Shaping a nanobody interface against a Uma2 family endonuclease

The target was a Uma2 family endonuclease from Micromonosporaceae, and the sequence used may represent one domain of the protein.

Target sequence: MVALEEECPDDYDVTQAVEVRINRTRSFIPDVLVTTSTAAAREPSRYEAHEVVLAVEIVSPSTRSIDRVLKPTLYAQAGIPFYWRIEVEDDGLVVHTYKIDAVNEVYLETGRWTKFVDTGEPFPVNLSVDRITPRRR

Starting nanobody (VHH) sequence: DVQLVESGGGLVQPGGSLRLSCAASESIASIVQMAWYRQGPGEQRELVAVIINPRRTQYADSVKGRFTISRDNAKNMVYLLMSNLRPEDTAVYYCNRGSGGPWGQGTQVTVSS

The two are predicted to dock like this:
């Protein structure tokens, strides 16, 4: 996710494969995270959900239902404001972007992107879909 | 966890204004989202306003245009400026990180003529 890091403002930090504590008994390791720079400066081994701006999941066939249903449900309940799901679909690689509906604690899809992610949230992003997903799950 | 203490509530007439304060026991600079909730008599707690770092805000439709949420990370404070208050704004107001708890005692706002 070097491309996402290049567009990331100084207030935020992009990292990979760091655990996020969702509640007292449950944690997940999103494929990519955007956190506050203040949280990242502590160099934590684990983030709390309230320190996470964006969670990105790259869906594999073996984890499809977990990545499409359980994780976004729990991320939204934990108050993570933005969520991206990256998946191979009929059109090839697709990025689905979401923002939280804080009232209902669910994600609302804000876009479906096949060539470029072009969004202003969580910050201005214009990235080729090919550049976002260099990592496997 | 951060301790959050609400203050600034009171009795006001319709059309009046109040500024609620939320004091945090620790730095809030690492916390993405801060929110105000309210709970009226016999009602469920509802979201009123959210501020997402750095400065993105969302409001319940019932308060949009009348309430303003802000945060001061240097002072570890979150504020809710309420104007043009109505009787239906009567509630206990709570500050929270938007993750469902823990909750403080809140601060009572009563709008009555």
């Amino acid at each position: 996710m070097v491309a996402l890091e290049e567009e990331c403002p100084d207030d935020y930090d992009v990292t990979q494969a760091v655990e996020v504590r969702i509640n007292r008994t449950r944690s997940f390791i999103p494929d990519v995270l955007v956190t506050t720079s203040t949280a990242a400066a502590r160099e934590p081994s684990r983030y709390e959900a309230h320190e996470v701006v964006l969670a990105v999941e790259i869906v594999s066939p073996s984890t499809r239902s977990i990545d499409r249903v359980l994780k976004p449900t729990l991320y939204a309940q934990a108050g993570i404001p933005f969520y991206w799901r990256i998946e191979v679909e009929d059109d090839g690689l697709v990025v689905h972007t979401y923002k939280i509906d804080a009232v209902n604690e669910v994600y609302l899809e804000t876009g479906r992107w096949t060539k470029f992610v072009d969004t202003g949230e969580p910050f201005p992003v214009n990235l080729s879909v090919d550049r976002i997903t260099p990592r496997r799950r | 966890d951060v301790q959050l203490v609400e203050s600034g509530g009171g009795l006001v007439q319709p059309g009046g204004s109040l500024r609620l304060s939320c004091a945090a026991s620790e730095s809030i600079a690492s916390i993405v989202q801060m929110a105000w909730y309210r709970q009226g008599p016999g009602e469920q707690r509802e979201l009123v306003a959210v501020i997402i770092n750095p400065r993105r805000t969302q409001y319940a439709d019932s308060v949009k245009g009348r309430f303003t949420i802000s945060r001061d990370n240097a002072k570890n404070m979150v504020y809710l400026l309420m104007s043009n208050l109505r009787p239906e704004d009567t509630a206990v107001y709570y500050c929270n990180r938007g993750s469902g708890g823990p909750w403080g005692q809140g601060t009572q706002v009563t709008v009555s003529s």

The site on the target drew on helices, strands and loops. It included T36, T38 and A39, the stretch from H50 to V53, and the rings of Y12 and P81, along with residues near A78, I100 and P122. Residues are numbered sequentially along each chain, not by an antibody scheme. None of these nanobodies was made or assayed; their structures and binding effects alike were computed.

In the starting model, the binder's first complementarity-determining region (CDR1) lay against target T38, H50 and their neighbors. CDR2 reached target Y12, G120 and P122, and CDR3 also met H50. Each variant was built on the best design so far, called the working design, and compared with it.

The first variant was P54→M + S99→M. Binder P54, in CDR2, only grazed target D11 and Y12, and binder S99, in CDR3, was similarly marginal against target Q77 and A78. The pair ranked about level with the start and was set aside. Binder M99 settled against Q77 and A78, but M54 found no steady partner, and two hydrogen bonds were lost, from binder N53 to target Y12 and from binder R56 to target P122. Gains and losses may have canceled.

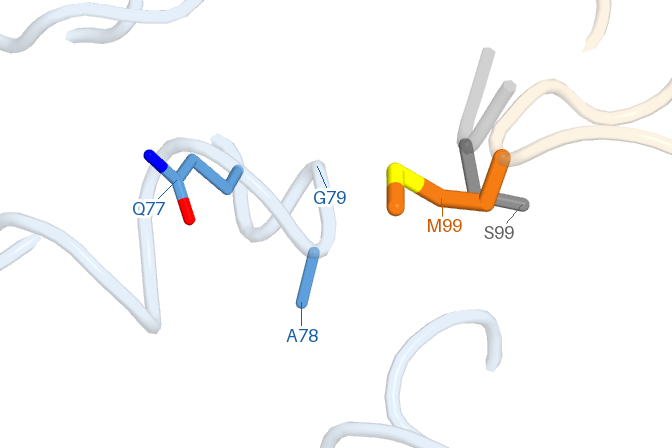
Binder S99→M is shown beside target Q77, A78 and G79, with the old side chain gray, the new one orange and target residues blue. Only one of the repeated predictions is pictured each time, with dashes for its possible hydrogen bonds; a bond that most other predictions lack is treated as absent in the text.

R56→V replaced a CDR2 arginine that hydrogen-bonded to the target backbone at G120 and P122. Predicted affinity was essentially unchanged, and arginine stayed. The valine only brushed target F82, K99 and E121, while binder Q58 gained a hydrogen bond to the backbone of target I100, which perhaps offset the bonds given up.

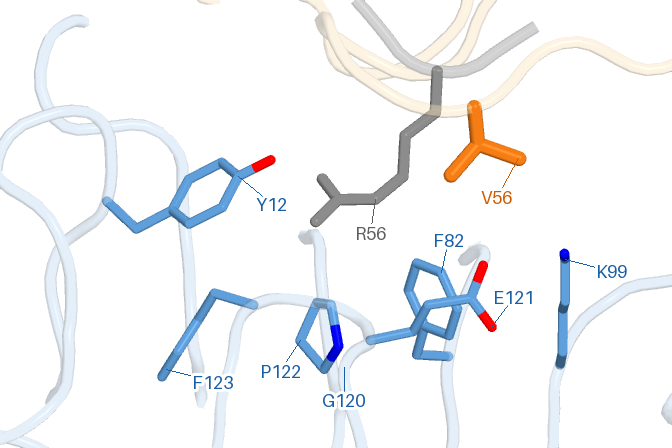
Binder R56→V is shown among target F82, K99, G120, E121 and P122.

V32→H altered a CDR1 residue that made a backbone-to-backbone hydrogen bond with target H50 and nestled among target E51, V52, V53 and P81. The variant ranked far worse. The nanobody could no longer be placed reliably, so no new contacts could be assigned. A rigid, polar ring plausibly fitted poorly where a small aliphatic group had been.

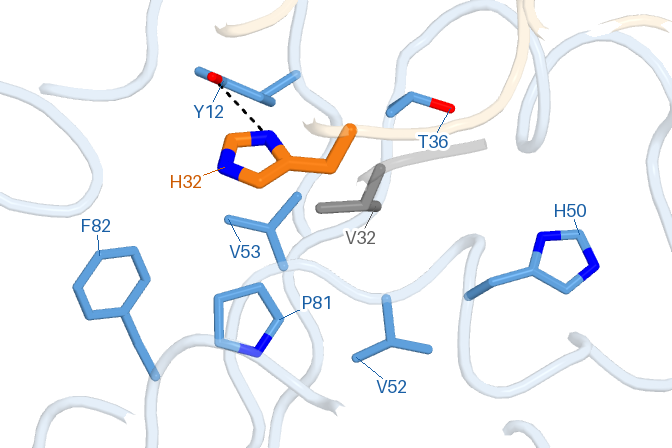
Binder V32→H is shown with target H50, V52, V53 and P81.

R56→I again removed the arginine bonded to the backbone of target G120 and P122. It outperformed the start in silico and became the working design. Isoleucine lay against target F82 and P122, and the bond from binder Q58 to target I100 appeared again. Since valine had also allowed that bond, the advantage probably came from isoleucine's extra carbon reaching the two nonpolar rings.

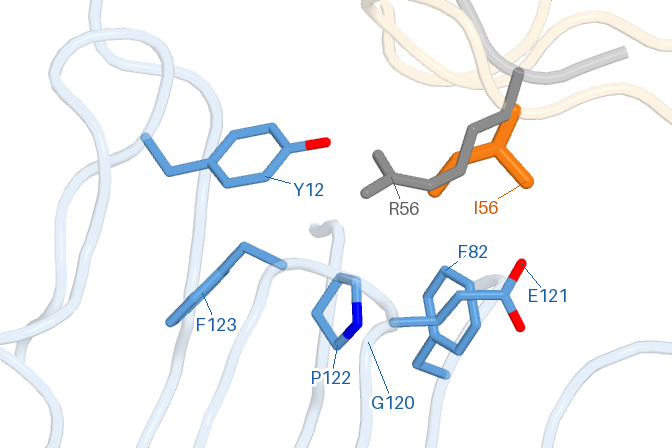
Binder R56→I is shown with target F82, G120, E121 and P122.

Q58→E put a charge on a CDR2 residue that now hydrogen-bonded to the backbone of target I100 and A102. The mutation was expected to reduce affinity and was dropped. Glutamate formed a salt bridge with target K99 but lost both backbone bonds and sat near the like charge of target E121. Unlike an amide, a carboxylate cannot donate hydrogen bonds, and the new ion pair apparently did not cover the cost.

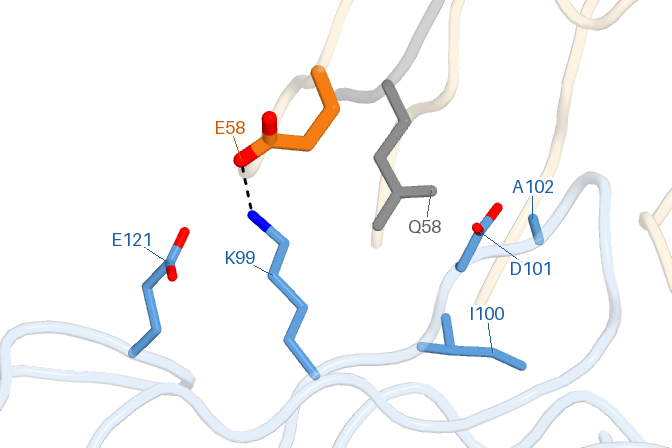
Binder Q58→E is shown with target K99, I100, A102 and E121.

S30→T + I56→L changed two loops together. Binder S30 made a backbone hydrogen bond to target T36 and rested on T38 and A39, while binder I56 touched target F82 and P122. This variant underperformed the working design in silico. Threonine kept the packing but not the bond, leucine reached only F82, and binder N53 and P54 lost their contacts with target Y12. Either mutation, or both, could have been responsible.

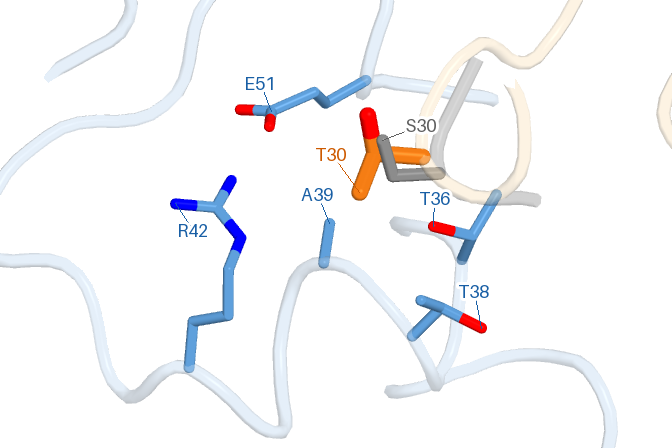
Binder S30→T is shown with target T36, T38 and A39.

V32→I added one carbon to the valine seated against target H50 through V53 and P81. It ranked worse, so valine remained. Isoleucine preserved the backbone bond and reached target T36, and binder I31 gained contact with H50, but packing on target E51 and V52 disappeared. The larger branched group may have shifted how the loop sat.

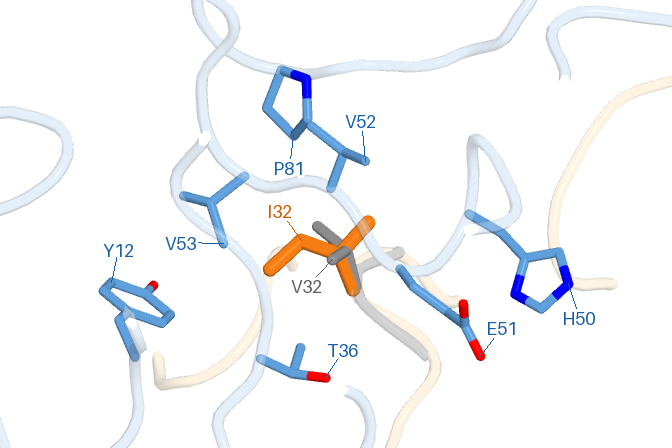
Binder V32→I is shown with target T36, H50 through V53, and P81.

In CDR3, R97→F replaced an arginine that both hydrogen-bonded to target H50 and lay against it. The ranking hardly moved, and the mutation was not kept. Phenylalanine still touched H50, as binder I31 now did, while binder P54 left target Y12. Packing around the histidine seemed able to stand in for the hydrogen bond.

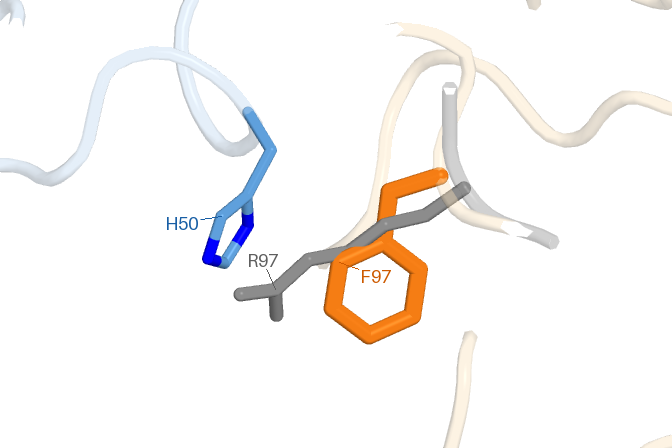
Binder R97→F is shown beside target H50.

S30→R placed a long, charged side chain where serine met target T36, T38 and A39. It was predicted to leave the complex about as stable as before, and serine was retained. Arginine kept those contacts and added a salt bridge to target E51, but it also approached target R42. Attraction and repulsion may have balanced.

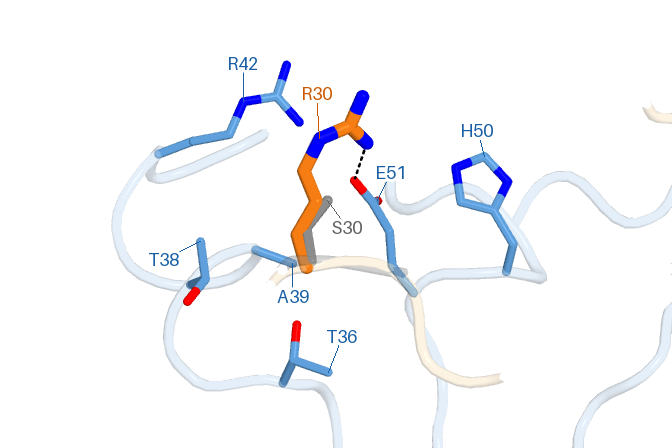
Binder S30→R is shown with target T36, T38, A39, R42 and E51.

V32→L returned to the valine that joined the backbone of target H50 and touched E51, V52, V53 and P81. The change was predicted to destabilize the complex severely. Leucine held only V53 and P81, the backbone bond vanished, and binder A29 and S30 lost their packing on target T38 and A39, respectively. Branching one carbon farther out probably displaced much of CDR1.

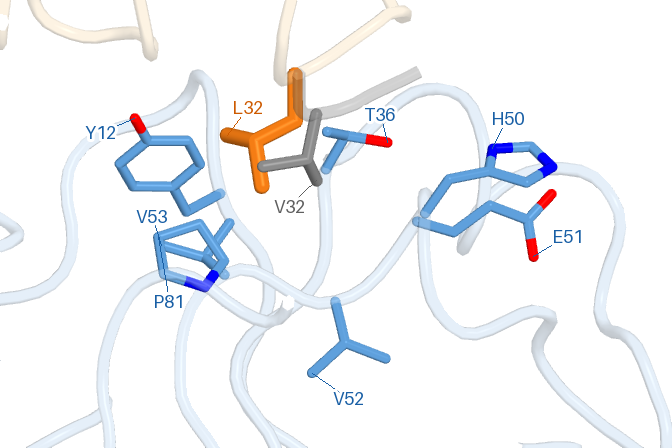
Binder V32→L is shown with target T36, H50 through V53, and P81.

I56→E exchanged the isoleucine resting on target F82 and P122 for an acid. The variant ranked worse and was discarded. Glutamate left both rings and paired with target K99, close to the negative charge of target E121. As at binder position 58, this salt bridge appeared to be worth less than the contacts it replaced.

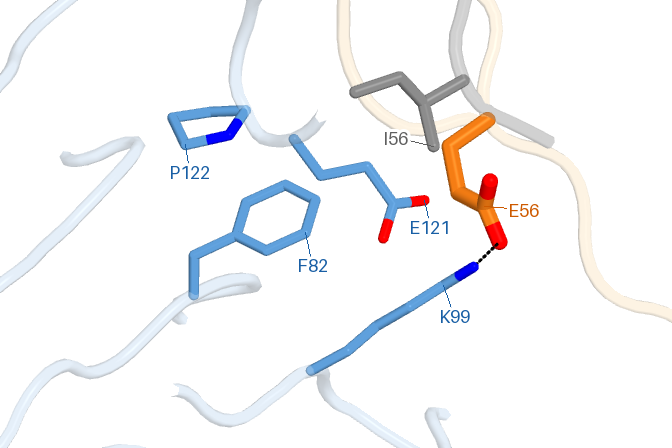
Binder I56→E is shown with target F82, K99, E121 and P122.

R97→E reversed the charge of the residue bonded to and lying on target H50. Affinity was expected to fall, and arginine stayed. Glutamate scarcely reached the histidine. Because uncharged phenylalanine had been tolerated, lost packing was a likelier cause than lost positive charge.

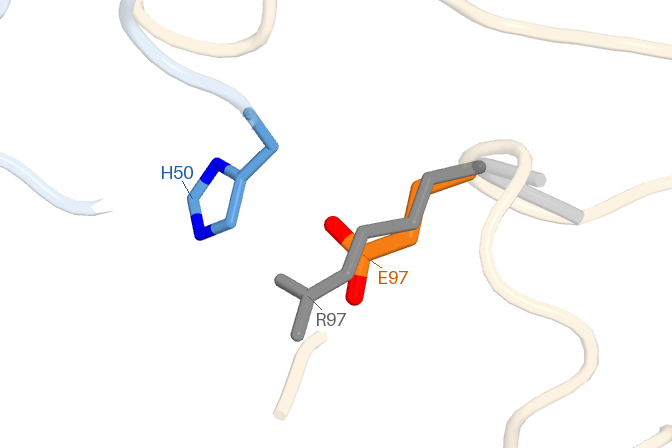
Binder R97→E is shown beside target H50.

Q58→N shortened by one carbon the amide that bonded to the backbone of target I100 and A102. It underperformed in silico. Asparagine bonded to target K99 instead. Together with the glutamate result, this suggested that the backbone bonds required both glutamine's amide and its length.

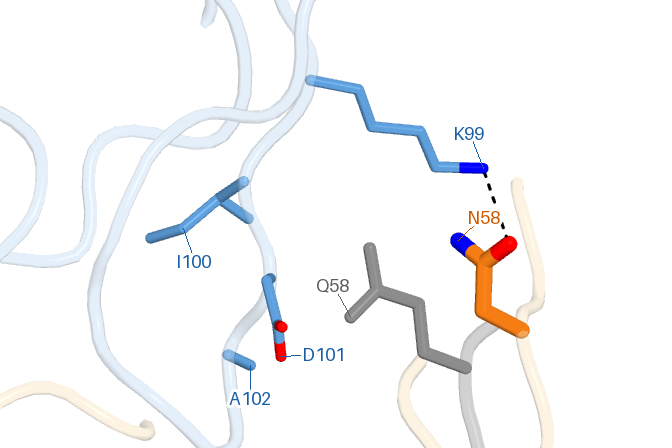
Binder Q58→N is shown with target K99, I100, D101 and A102.

G98→F introduced a ring at a CDR3 glycine that had no lasting contact with the target. The mutation was expected to enhance affinity and joined I56 in the working design. Phenylalanine lay against target G79, A102 and E105, and binder I56 gained contact with target E121. Small residues such as glycine and alanine leave room for a ring to approach, so F98 probably buried surface that had gone unused.

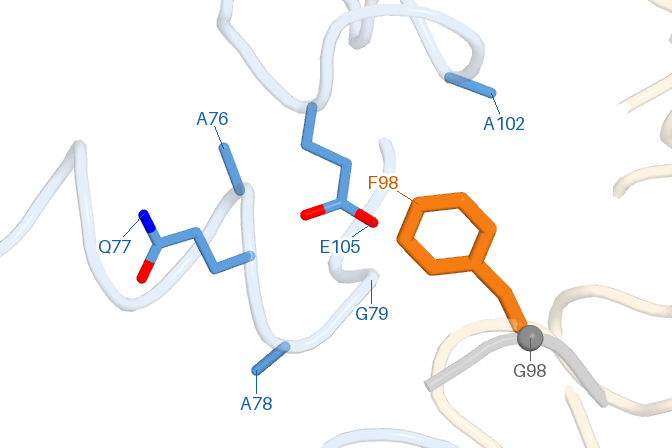
Binder G98→F is shown with target A78, G79, A102 and E105.

V32→M put an unbranched chain in place of the valine set against target H50 through V53 and P81. It ranked about the same and was not adopted. Methionine kept the backbone bond and touched target T36, V53 and P81, and binder Q33 gained packing on target G79. Meanwhile, binder S30 lost its bond to T36, and binder P54 and I56 drew away from target Y12 and P122, respectively. Size alone thus could not explain this position; methionine's flexibility may have let it fit where isoleucine, leucine and histidine fitted less well.

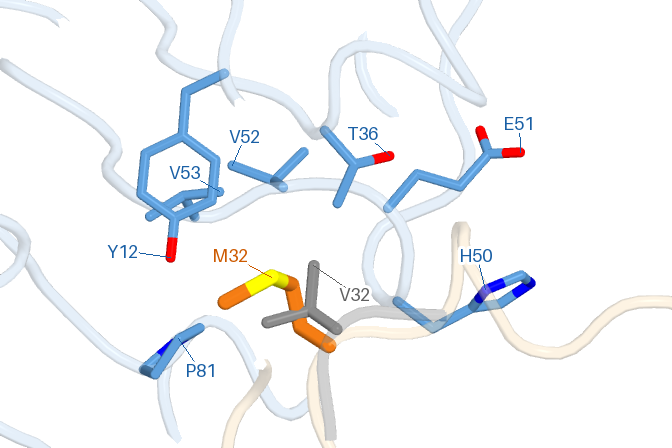
Binder V32→M is shown with target T36, H50 through V53, and P81.

I31→Y enlarged a CDR1 residue that, in this working design, only skimmed target H50. The mutation was predicted to destabilize the complex and was left out. Tyrosine made fuller contact with H50, so the contacts did not explain the decline.

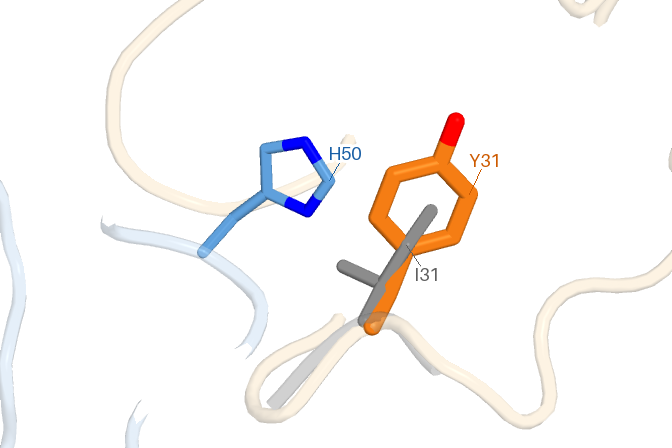
Binder I31→Y is shown beside target H50.

N53→G + S99→V replaced two polar residues. Binder N53 made a backbone hydrogen bond to target Y12, and binder S99 by now bonded to the backbone of target Q77. The pair ranked better, and both were carried forward. Glycine barely reached Y12, valine rested on target A78, and binder P54 and F98 lost contact with target Y12 and E105, respectively. Nonpolar packing by valine or backbone freedom from glycine could have helped, but neither mutation was examined alone.

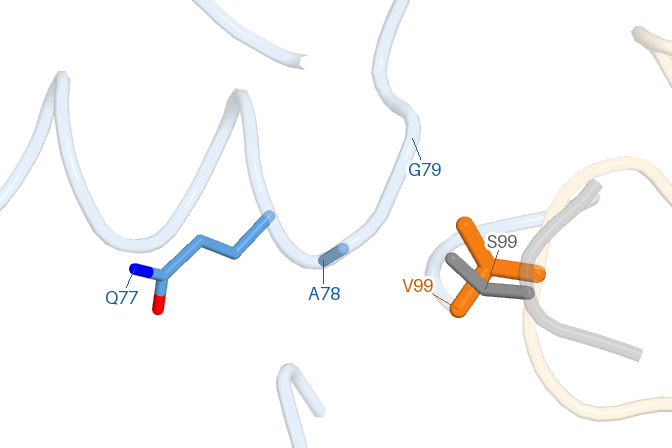
Binder S99→V is shown with target Q77, A78 and G79.

Q33→A trimmed a CDR1 glutamine that hydrogen-bonded to the backbone of target G79 and lay on target P81. It was predicted to stabilize the complex and was kept. Alanine made no steady contact itself, but binder F98 now reached target I100 and binder V99 reached G79. Removing the glutamine may have given CDR3 room to settle.

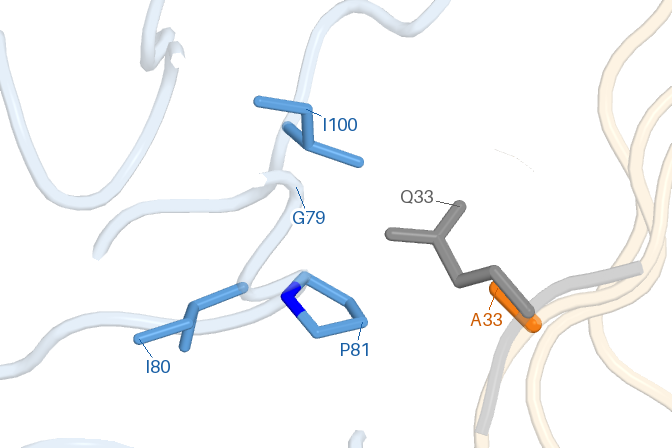
Binder Q33→A is shown with target G79, I80, P81 and I100.

This variant was the best overall. It carried Q33→A + N53→G + R56→I + G98→F + S99→V and ranked far better than the start, with a confidently predicted interface.

Final nanobody sequence: DVQLVESGGGLVQPGGSLRLSCAASESIASIVAMAWYRQGPGEQRELVAVIIGPRITQYADSVKGRFTISRDNAKNMVYLLMSNLRPEDTAVYYCNRFVGGPWGQGTQVTVSS

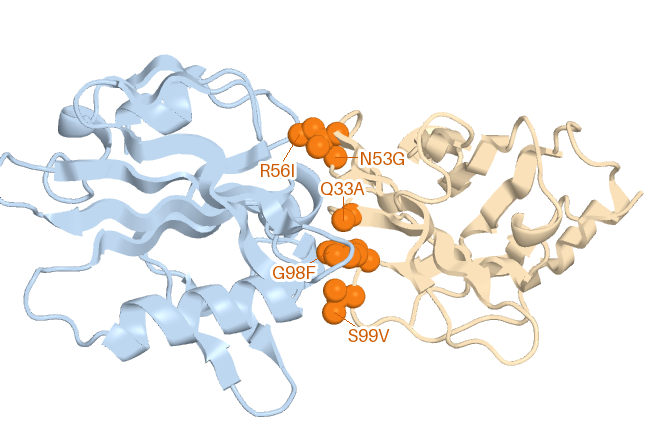
The whole final complex is shown with the target pale blue, the binder pale orange and the side chains that differ from the start as orange spheres.

Against this target, the predictions favored a binder anchored through position 32, with its backbone bonded to target H50 and a compact valine against target V53 and P81. Methionine was tolerated there, isoleucine was worse, and leucine and histidine were far worse. Around this anchor, binder A29 and S30 covered the target's T36, T38 and A39 patch, isoleucine was preferred to tyrosine at 31, and position 97 needed a side chain able to lie on H50, such as arginine or phenylalanine.

In CDR2, the models favored isoleucine at 56 to reach target F82 and P122, and glutamine at 58 to bond to the backbone of target I100 and A102. Binder L47, V50 and I52 added nonpolar contacts but were never varied. In CDR3, they favored phenylalanine at 98 near target G79, with a small residue at position 33 of CDR1; valine at 99 was supported only in combination with glycine at 53. The changes to avoid were those that unseated CDR1 or traded close packing and backbone hydrogen bonds for a salt bridge beside a like charge.